# Mutations in an antibody Fv against toxin CcdB

Target, toxin CcdB: MARFDVFLGSGNAPYLLDVQANELSDLNTRVVVPLIPVSEAPKPAQALNPIFKVDGAQCVMVTQYLAAIPAKTLKKATCSLADRRDEITAALDLLFFGF

Starting Fv, with heavy (HC) and light (LC) chains each numbered sequentially: VH: DVQLQESGPSLVKPSQTLSLTCSVTGDSIINRSWSWIRKFPGNRLEYMGYVFVFGDTLYNPSLKSRISITRDTSKNQYYLDLNSVTTEDTATYYCANYSGDYWGQGTLVTVSA VL: DIVLTQSPATLSVTPGNSVSLSCRASQSVDDWLHWYQQKSHESPRLLIKYASELASGIPSRFSGSGSGTDFTLSINSVETEDFGMYFCQQFDENTSTFGGGTKLEIK

Co-folded model of the target and the binder:
């Protein structure tokens, strides 16, 4: 498992985006951000809530709902958004630093 | 196949709280975001508010001091409470999912002494 | 608050002809605008989502266009079942609003 891998979630968060640094892969937890269908989300704030295509569906990265979860609950990644890392890191920077 | 059904009183007295239930079948309510909308006499629609898939709510500012939207995932229901009603709250009330694909049939609520 | 102004208020048309309905927003809503049909004594029915995407089960004679502040619903070759009210709905980060509606009626 690697940073920017996307995992299956459950219920209200069908996908989880792994945003934790690879250098911290030995921790018992990982920080993830929900990816939810655009149909279930309020209008995305531009840089804070980028939209990605995951398994053929348009999903919103709901950055303000990030959470730490037990690493062992993350099974097989369905895809990776590493090619979109600049948008993901910009959203996290906006959340934590405001710019 | 998702289906929604409103239930509650058809008549409420002024100053009371209007309480409605939306019963959902065909999906778990934790999987979606859910709205309340009302239609006044004269065909004017008003968006009242929604409960987000994670449980947060967002309300129409004109209603913010009087409205509450809640949900009970064990019953697969979500609710509208509108406090301190007046005759101007007489309308047909709809529940719907946030994206608007599924609507209940609507329930007419009359506010009258 | 974002105000949606629909025009005309009433549109009379002979079945078989085509019509266009207008929705104008007081501020940009990008493409976050939906169109609904509501017939007498029925619930609203989603026709178009995100300005131009046809909703599931809606006939291809319906189409949507526009972005920002100016939006159009087009009905190609109106059928008798199409008469009724049409509403646009916008979403912003804070809330949602509806337009005042356009009544489509037989000429």
């Amino acid at each position: 498992m690697a940073r920017f891998d996307v995992f299956l979630g459950s219920g209200n968060a069908p996908y989880l985006l792994d945003v934790q640094a690879n250098e911290l892969s030995d921790l018992n937890t990982r920080v993830v951000v929900p990816l939810i269908p655009v149909s279930e989300a309020p209008k995305p704030a531009q840089a804070l809530n980028p939209i990605f295509k995951v398994d053929g569906a348009q999903c919103v990265m709901v950055t303000q709902y990030l959470a730490a979860i037990p690493a062992k609950t993350l099974k097989k990644a369905t895809c990776s958004l590493a090619d979109r890392r600049d948008e993901i890191t910009a959203a996290l920077d906006l959340l934590f630093f405001g710019f | 196949d998702v289906q929604l059904q409103e239930s509650g009183p058809s008549l409420v007295k002024p100053s009371q709280t209007l309480s409605l239930t939306c019963s959902v079948t065909g999906d778990s309510i934790i999987n979606r975001s859910w709205s309340w909308i009302r239609k006044f006499p004269g065909n004017r629609l008003e968006y009242m508010g929604y409960v987000f898939v994670f449980g947060d709510t967002l309300y129409n500012p004109s209603l913010k001091s009087r409205i509450s939207i809640t949900r009970d995932t064990s019953k697969n229901q979500y609710y509208l409470d509108l406090n301190s009603v007046t005759t101007e709250d007489t309308a047909t009330y709809y529940c719907a999912n946030y994206s608007g694909d599924y609507w209940g049939q609507g329930t007419l609520v009359t506010v009258s002494a | 608050d974002i105000v949606l102004t629909q025009s005309p208020a009433t549109l009379s048309v002979t079945p078989g002809n085509s019509v266009s309905l207008s929705c104008r927003a007081s501020q940009s809503v990008d493409d976050w605008l939906h169109w609904y049909q509501q017939k007498s004594h029925e619930s609203p029915r989603l026709l178009i989502k995100y300005a131009s995407e046809l909703a599931s089960g809606i006939p291809s004679r319906f189409s949507g266009s526009g972005s920002g502040t100016d939006f159009t619903l087009s009905i190609n070759s109106v059928e008798t079942e199409d008469f009724g009210m049409y509403f646009c709905q916008q979403f912003d980060e804070n809330t949602s609003t509806f337009g005042g509606g356009t009544k489509l009626e037989i000429k």

All structures and binding effects were computed rather than measured.

## HC N31Y, HC Y98F and LC E93R

HC Y98 lay against target E40 and A41, while HC N31 grazed target G11 and E40, and LC E93 grazed target K43. There was reason to expect that these mutations made binding stronger, and the design became the template for further changes.

HC F98 also reached target P42, LC R93 met target A45, and LC F91 gained a main-chain hydrogen bond with target K43. HC Y31 stayed peripheral. Phenylalanine may suit this nonpolar alanine-proline stretch, although its contribution was not isolated.

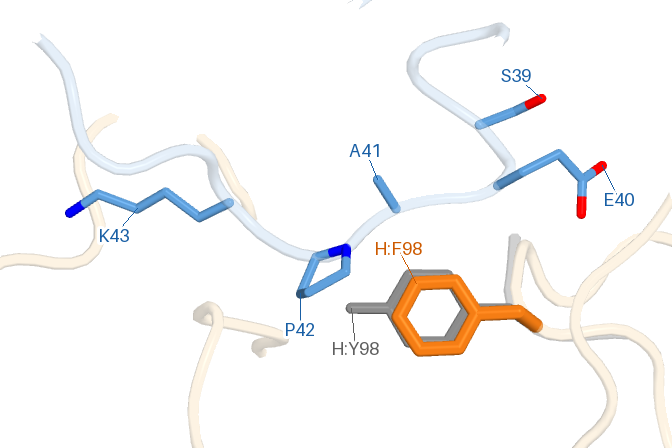
HC Y98F beside target E40, A41 and P42, with the old side chain gray, the new one orange and target residues blue. In every panel, a dashed line is a polar contact in that particular model; the discussion ignores those that don't recur across predictions.

## HC I30V, F52N, V53F and F98V

HC I30 and V53 made backbone hydrogen bonds to target N12, HC F52 contacted target I36, A41 and Y65, and HC F98 covered target E40 to P42. The variant probably bound far less strongly, and was dropped. No reliable complex was predicted, perhaps because central aromatic rings had been removed.

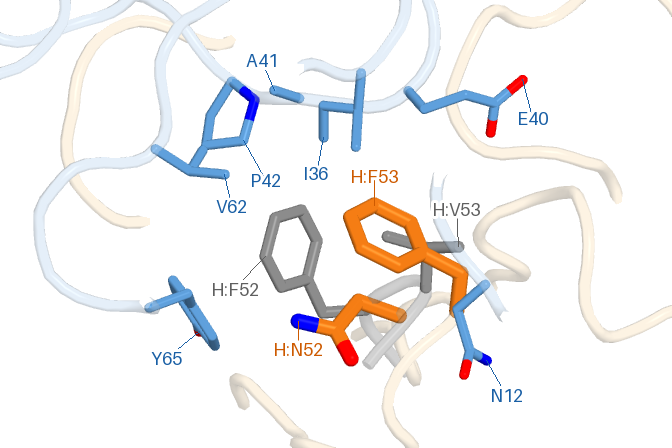
HC V53F and F52N, overlaid on the earlier pose, near target N12, I36 and Y65.

## HC Y31N, HC F98Y and LC R93L

HC Y31 skimmed the target, HC F98 covered target E40 to P42, and LC R93 rested on target A45. With these mutations present, the binder's hold was predicted to loosen, so the template stayed.

LC L93 contacted target P44 and A45, but HC Y98 lost target E40 and the LC F91 hydrogen bond disappeared. The extra nonpolar contact apparently did not compensate.

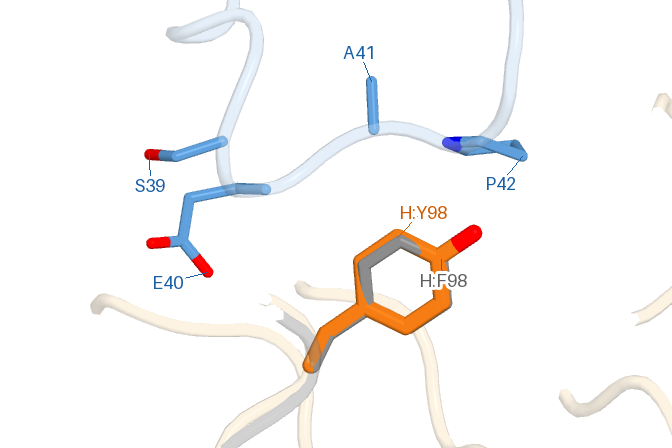
HC F98Y beside target S39 to P42.

## HC F54L, HC D101E, LC S28T and LC D31N

HC F54 spread over target N12, A13, P34, I36, V62 and Y65, and LC S28 brushed target K43. The other positions had no lasting contact. For predicted binding, the combination was beneficial, and it became the template.

HC L54 kept target P34, I36 and Y65, and LC T28 formed a backbone hydrogen bond to target K43. That bond or an easier fit for leucine may have outweighed the reduced packing.

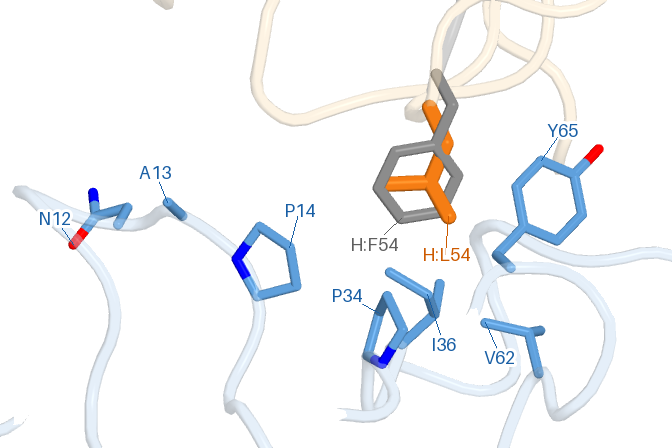
HC F54L near target P34, I36 and Y65.

## HC Y31F, F52I and F98H

HC Y31 now lay on target N12 and A13, HC F52 on target A41 and Y65, and HC F98 on target E40 to P42. What these mutations did, basically, was sharply reduce modelled binding, and they were discarded.

HC F31 kept target A13, HC I52 contacted target P42 and Y65, and HC H98 retained only target E40. Hydrogen bonds from HC D56 and LC F91 vanished, suggesting that the central rings helped seat the wider interface.

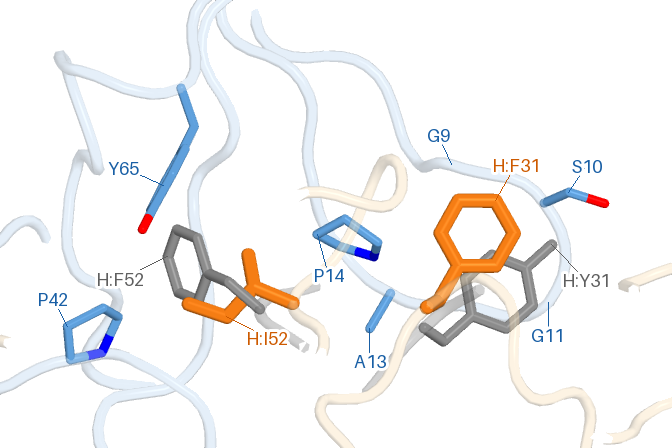
HC Y31F and F52I near target A13, P42 and Y65, with the old binder overlaid on the new pose.

## HC F52Y, LC Y50F and LC F91W

HC F52 contacted target A41 and Y65, LC Y50 grazed target V38 and S39, and LC F91 bonded to the backbone of target K43. There was reason to expect much weaker binding from this design, so the template stood.

HC Y52 added target P42, but LC F50 lost contact and LC W91 lacked the hydrogen bond. The larger indole may have displaced the backbone, or the new hydroxyl may have been costly to bury.

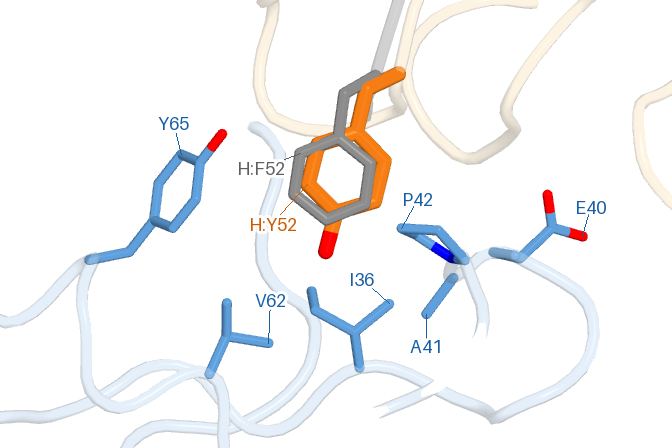
HC F52Y among target A41, P42 and Y65.

## HC S33H and D56W

HC S33 was hydrogen-bonded to target E40, and HC D56 to target Y65. By prediction, the variant probably bound far less strongly, and it was set aside. Its placement was uncertain, but bulky rings plausibly disrupted the close polar pairings of these short side chains.

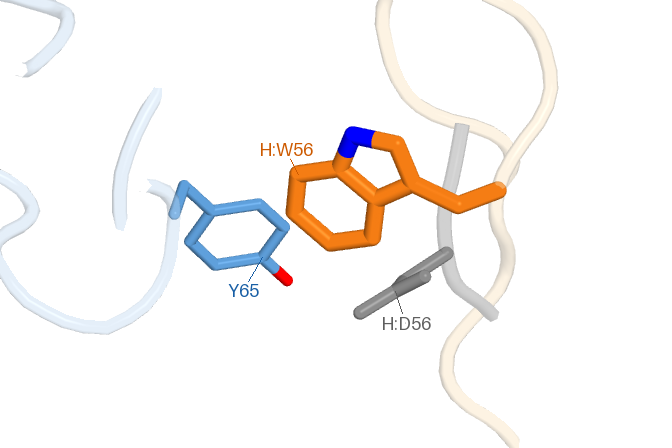
HC D56W, overlaid on the earlier pose, beside target Y65.

## HC Y50W, HC F52R and LC F91A

HC Y50 skimmed target P42, HC F52 lay against target A41 and Y65, and LC F91 bonded to target K43. Given these mutations, the hold on CcdB was expected to loosen greatly, and none was kept. No dependable binding mode emerged. A charge at the largely nonpolar HC 52 site was one possible cause.

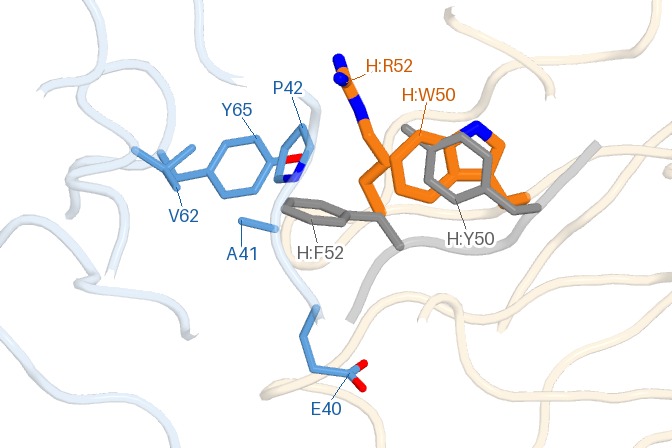
HC F52R and Y50W near target A41, P42 and Y65.

## HC Y31V, HC L54I, LC T28S and LC F91Y

HC Y31 contacted target N12 and A13, HC L54 covered target P34, I36 and Y65, and both LC residues bonded to target K43. As far as computed binding went, the set was detrimental, leaving the template unchanged.

Both hydrogen bonds were lost, HC V31 made only glancing contact, and HC I54 traded target I36 for P14. A poorer grip on target K43 likely contributed.

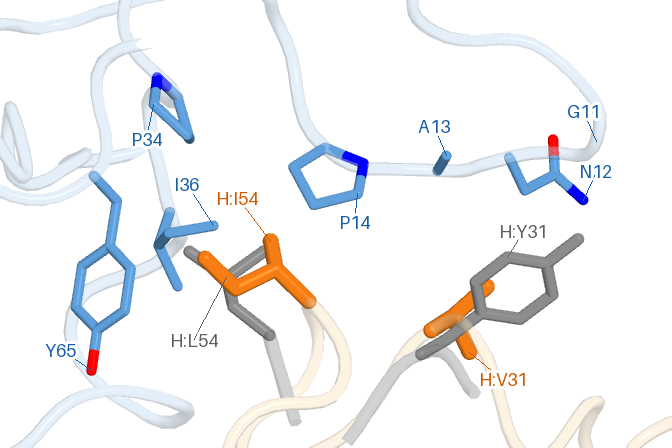
HC L54I and Y31V near target N12, P14, P34 and I36.

## HC V53I and LC T95S

HC V53 touched target I36, whereas LC T95 had no persistent contact. In essence, the pair boosted predicted binding, and this design became the template.

HC I53 kept target I36, reached target E40 and made a backbone hydrogen bond to target N12. Since LC S95 remained out of contact, isoleucine's extra carbon was the likelier cause, though it was not tested alone.

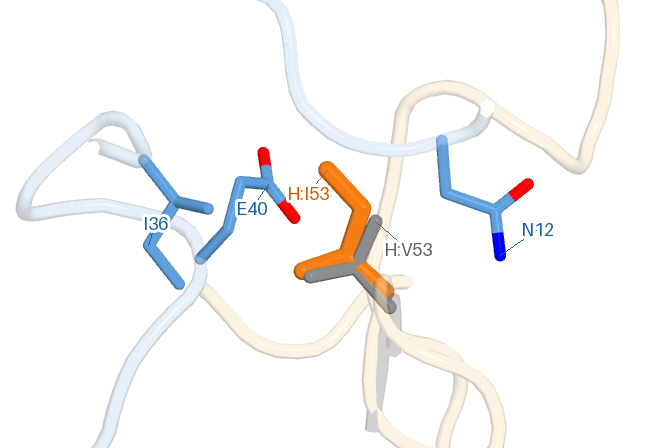
HC V53I among target N12, I36 and E40.

## HC Y50L and I53L

HC Y50 brushed target P42, and HC I53 bridged target N12, I36 and E40. There was reason to expect that the leucines made binding much weaker, and they were not retained.

HC L50 lost contact. HC L53 lay against target P14, I36 and E40 but lacked the bond to target N12, so side-chain shape may have mattered as much as hydrophobicity.

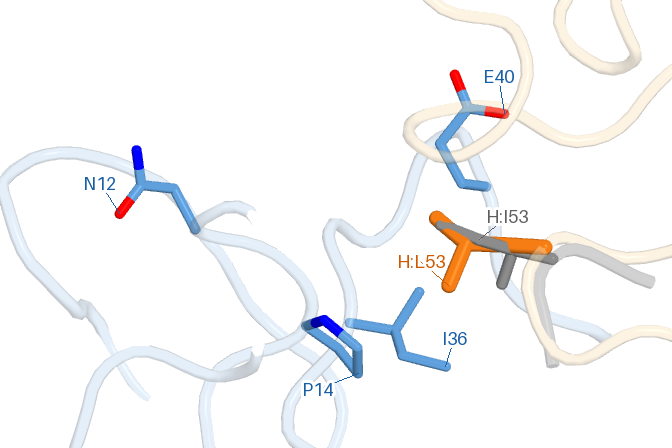
HC I53L near target N12, P14, I36 and E40.

## HC Y31F, R32D and S33N

Target E40 was grazed by HC Y31, salt-bridged to HC R32 and hydrogen-bonded to HC S33. This variant was predicted to bind far less strongly, and was dropped. It could not be placed reliably, but exchanging arginine for aspartate would be expected to repel the glutamate.

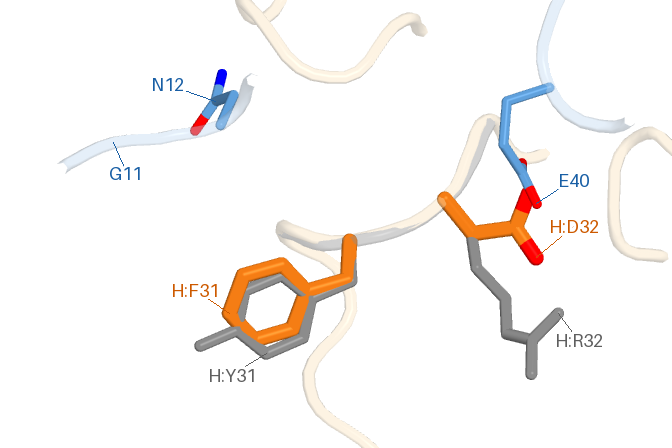
HC Y31F and R32D, overlaid on the earlier pose, near target G11, N12 and E40.

## HC I53W and LC D30K

HC I53 sat among target N12, I36 and E40, and LC D30 formed a salt bridge with target K43. With both mutations present, the modelled hold loosened greatly, so the template stayed. There was no trustworthy complex to inspect. Crowding by tryptophan and repulsion between lysines were both plausible.

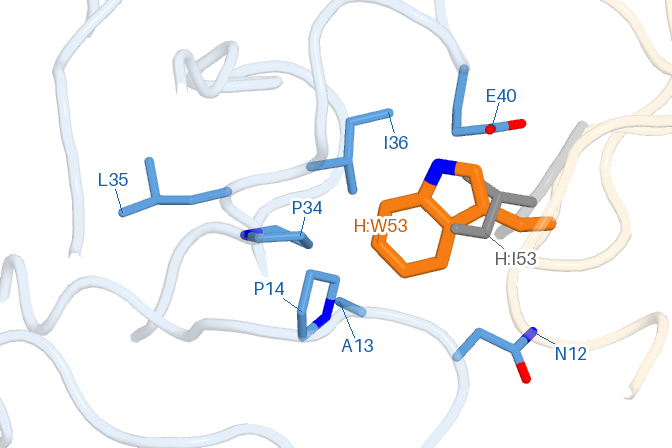
HC I53W, overlaid on the earlier pose, near target N12, I36 and E40.

## HC D56N and LC R93I

HC D56 bonded to target Y65, and LC R93 rested on target A45. For predicted binding, the pair was strongly detrimental, and it was discarded.

HC N56 preserved its contacts, but LC I93 left target A45, and HC I53 lost its bond to target N12 and its packing against target E40. The binder may have shifted, although the contacts did not fully explain so large a loss.

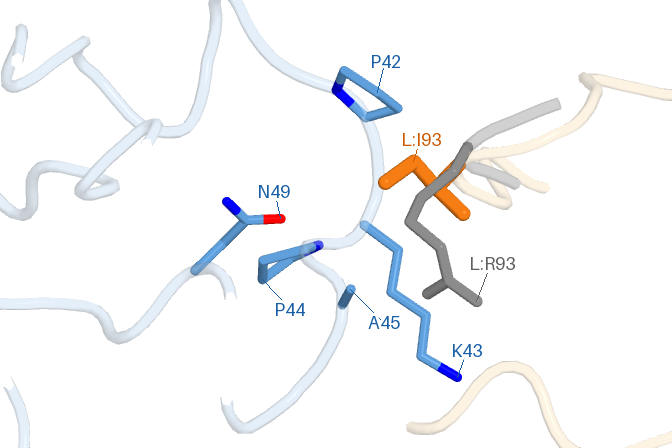
LC R93I near target P42, K43, A45 and N49.

## HC S33Q, F52Y, I53Q and G55D

HC S33 bonded to target E40, HC F52 and I53 shared target I36, and HC G55 skimmed target N12. What the mutations did, basically, was greatly reduce computed binding, and the template was kept. No convincing complex formed, possibly because larger polar groups crowded a mostly nonpolar surface.

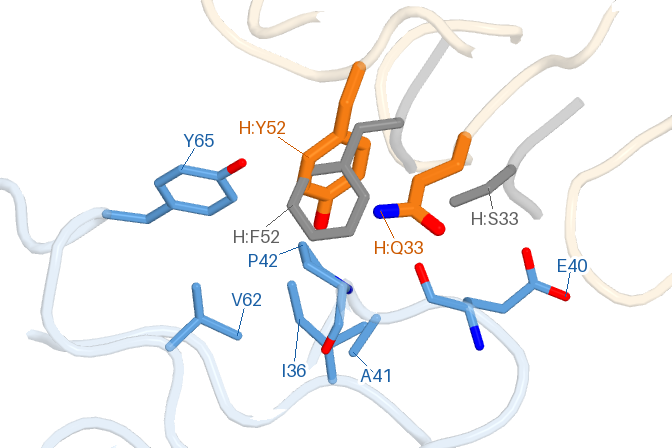
HC F52Y and S33Q near target I36, E40 and Y65.

## What CcdB wants from a binder

The best design carried HC N31Y, V53I, F54L, Y98F and D101E with LC S28T, D31N, E93R and T95S. It was predicted to bind far better than the starting Fv.

Its sequence: VH: DVQLQESGPSLVKPSQTLSLTCSVTGDSIIYRSWSWIRKFPGNRLEYMGYVFILGDTLYNPSLKSRISITRDTSKNQYYLDLNSVTTEDTATYYCANFSGEYWGQGTLVTVSA VL: DIVLTQSPATLSVTPGNSVSLSCRASQTVDNWLHWYQQKSHESPRLLIKYASELASGIPSRFSGSGSGTDFTLSINSVETEDFGMYFCQQFDRNSSTFGGGTKLEIK

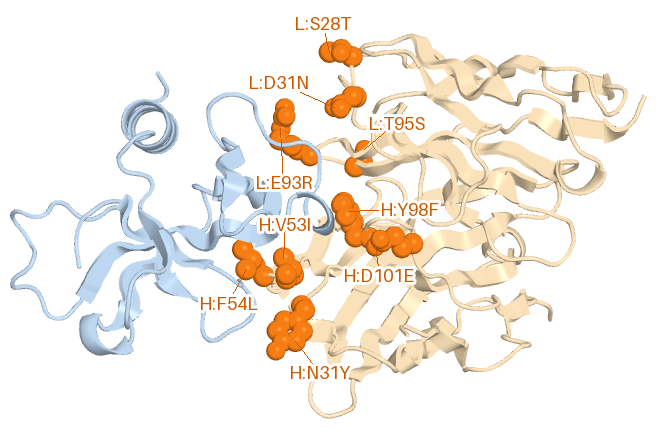
The final complex, with the target pale blue, the binder pale orange and side chains that differ from the start as orange spheres.

The predictions favored a nonpolar centre: phenylalanine at HC 52 and 98, isoleucine at HC 53 and leucine at HC 54, together covering target P34, I36, A41, P42 and Y65. Around it, they favored matched polar partners, with positive HC R32 and small HC S33 holding target E40, HC D56 bonding to target Y65, and negative LC D30 pairing with target K43. The LC F91 backbone also held that lysine, while aromatic LC W32 covered target V38 and P42 to P44, and LC R93 reached target A45.

Designs fared worse when they replaced HC F52, enlarged HC S33, put an aromatic ring at HC 53, or set like charges against target E40 or K43. Because mutations always came in groups, these preferences for individual positions remained inferences.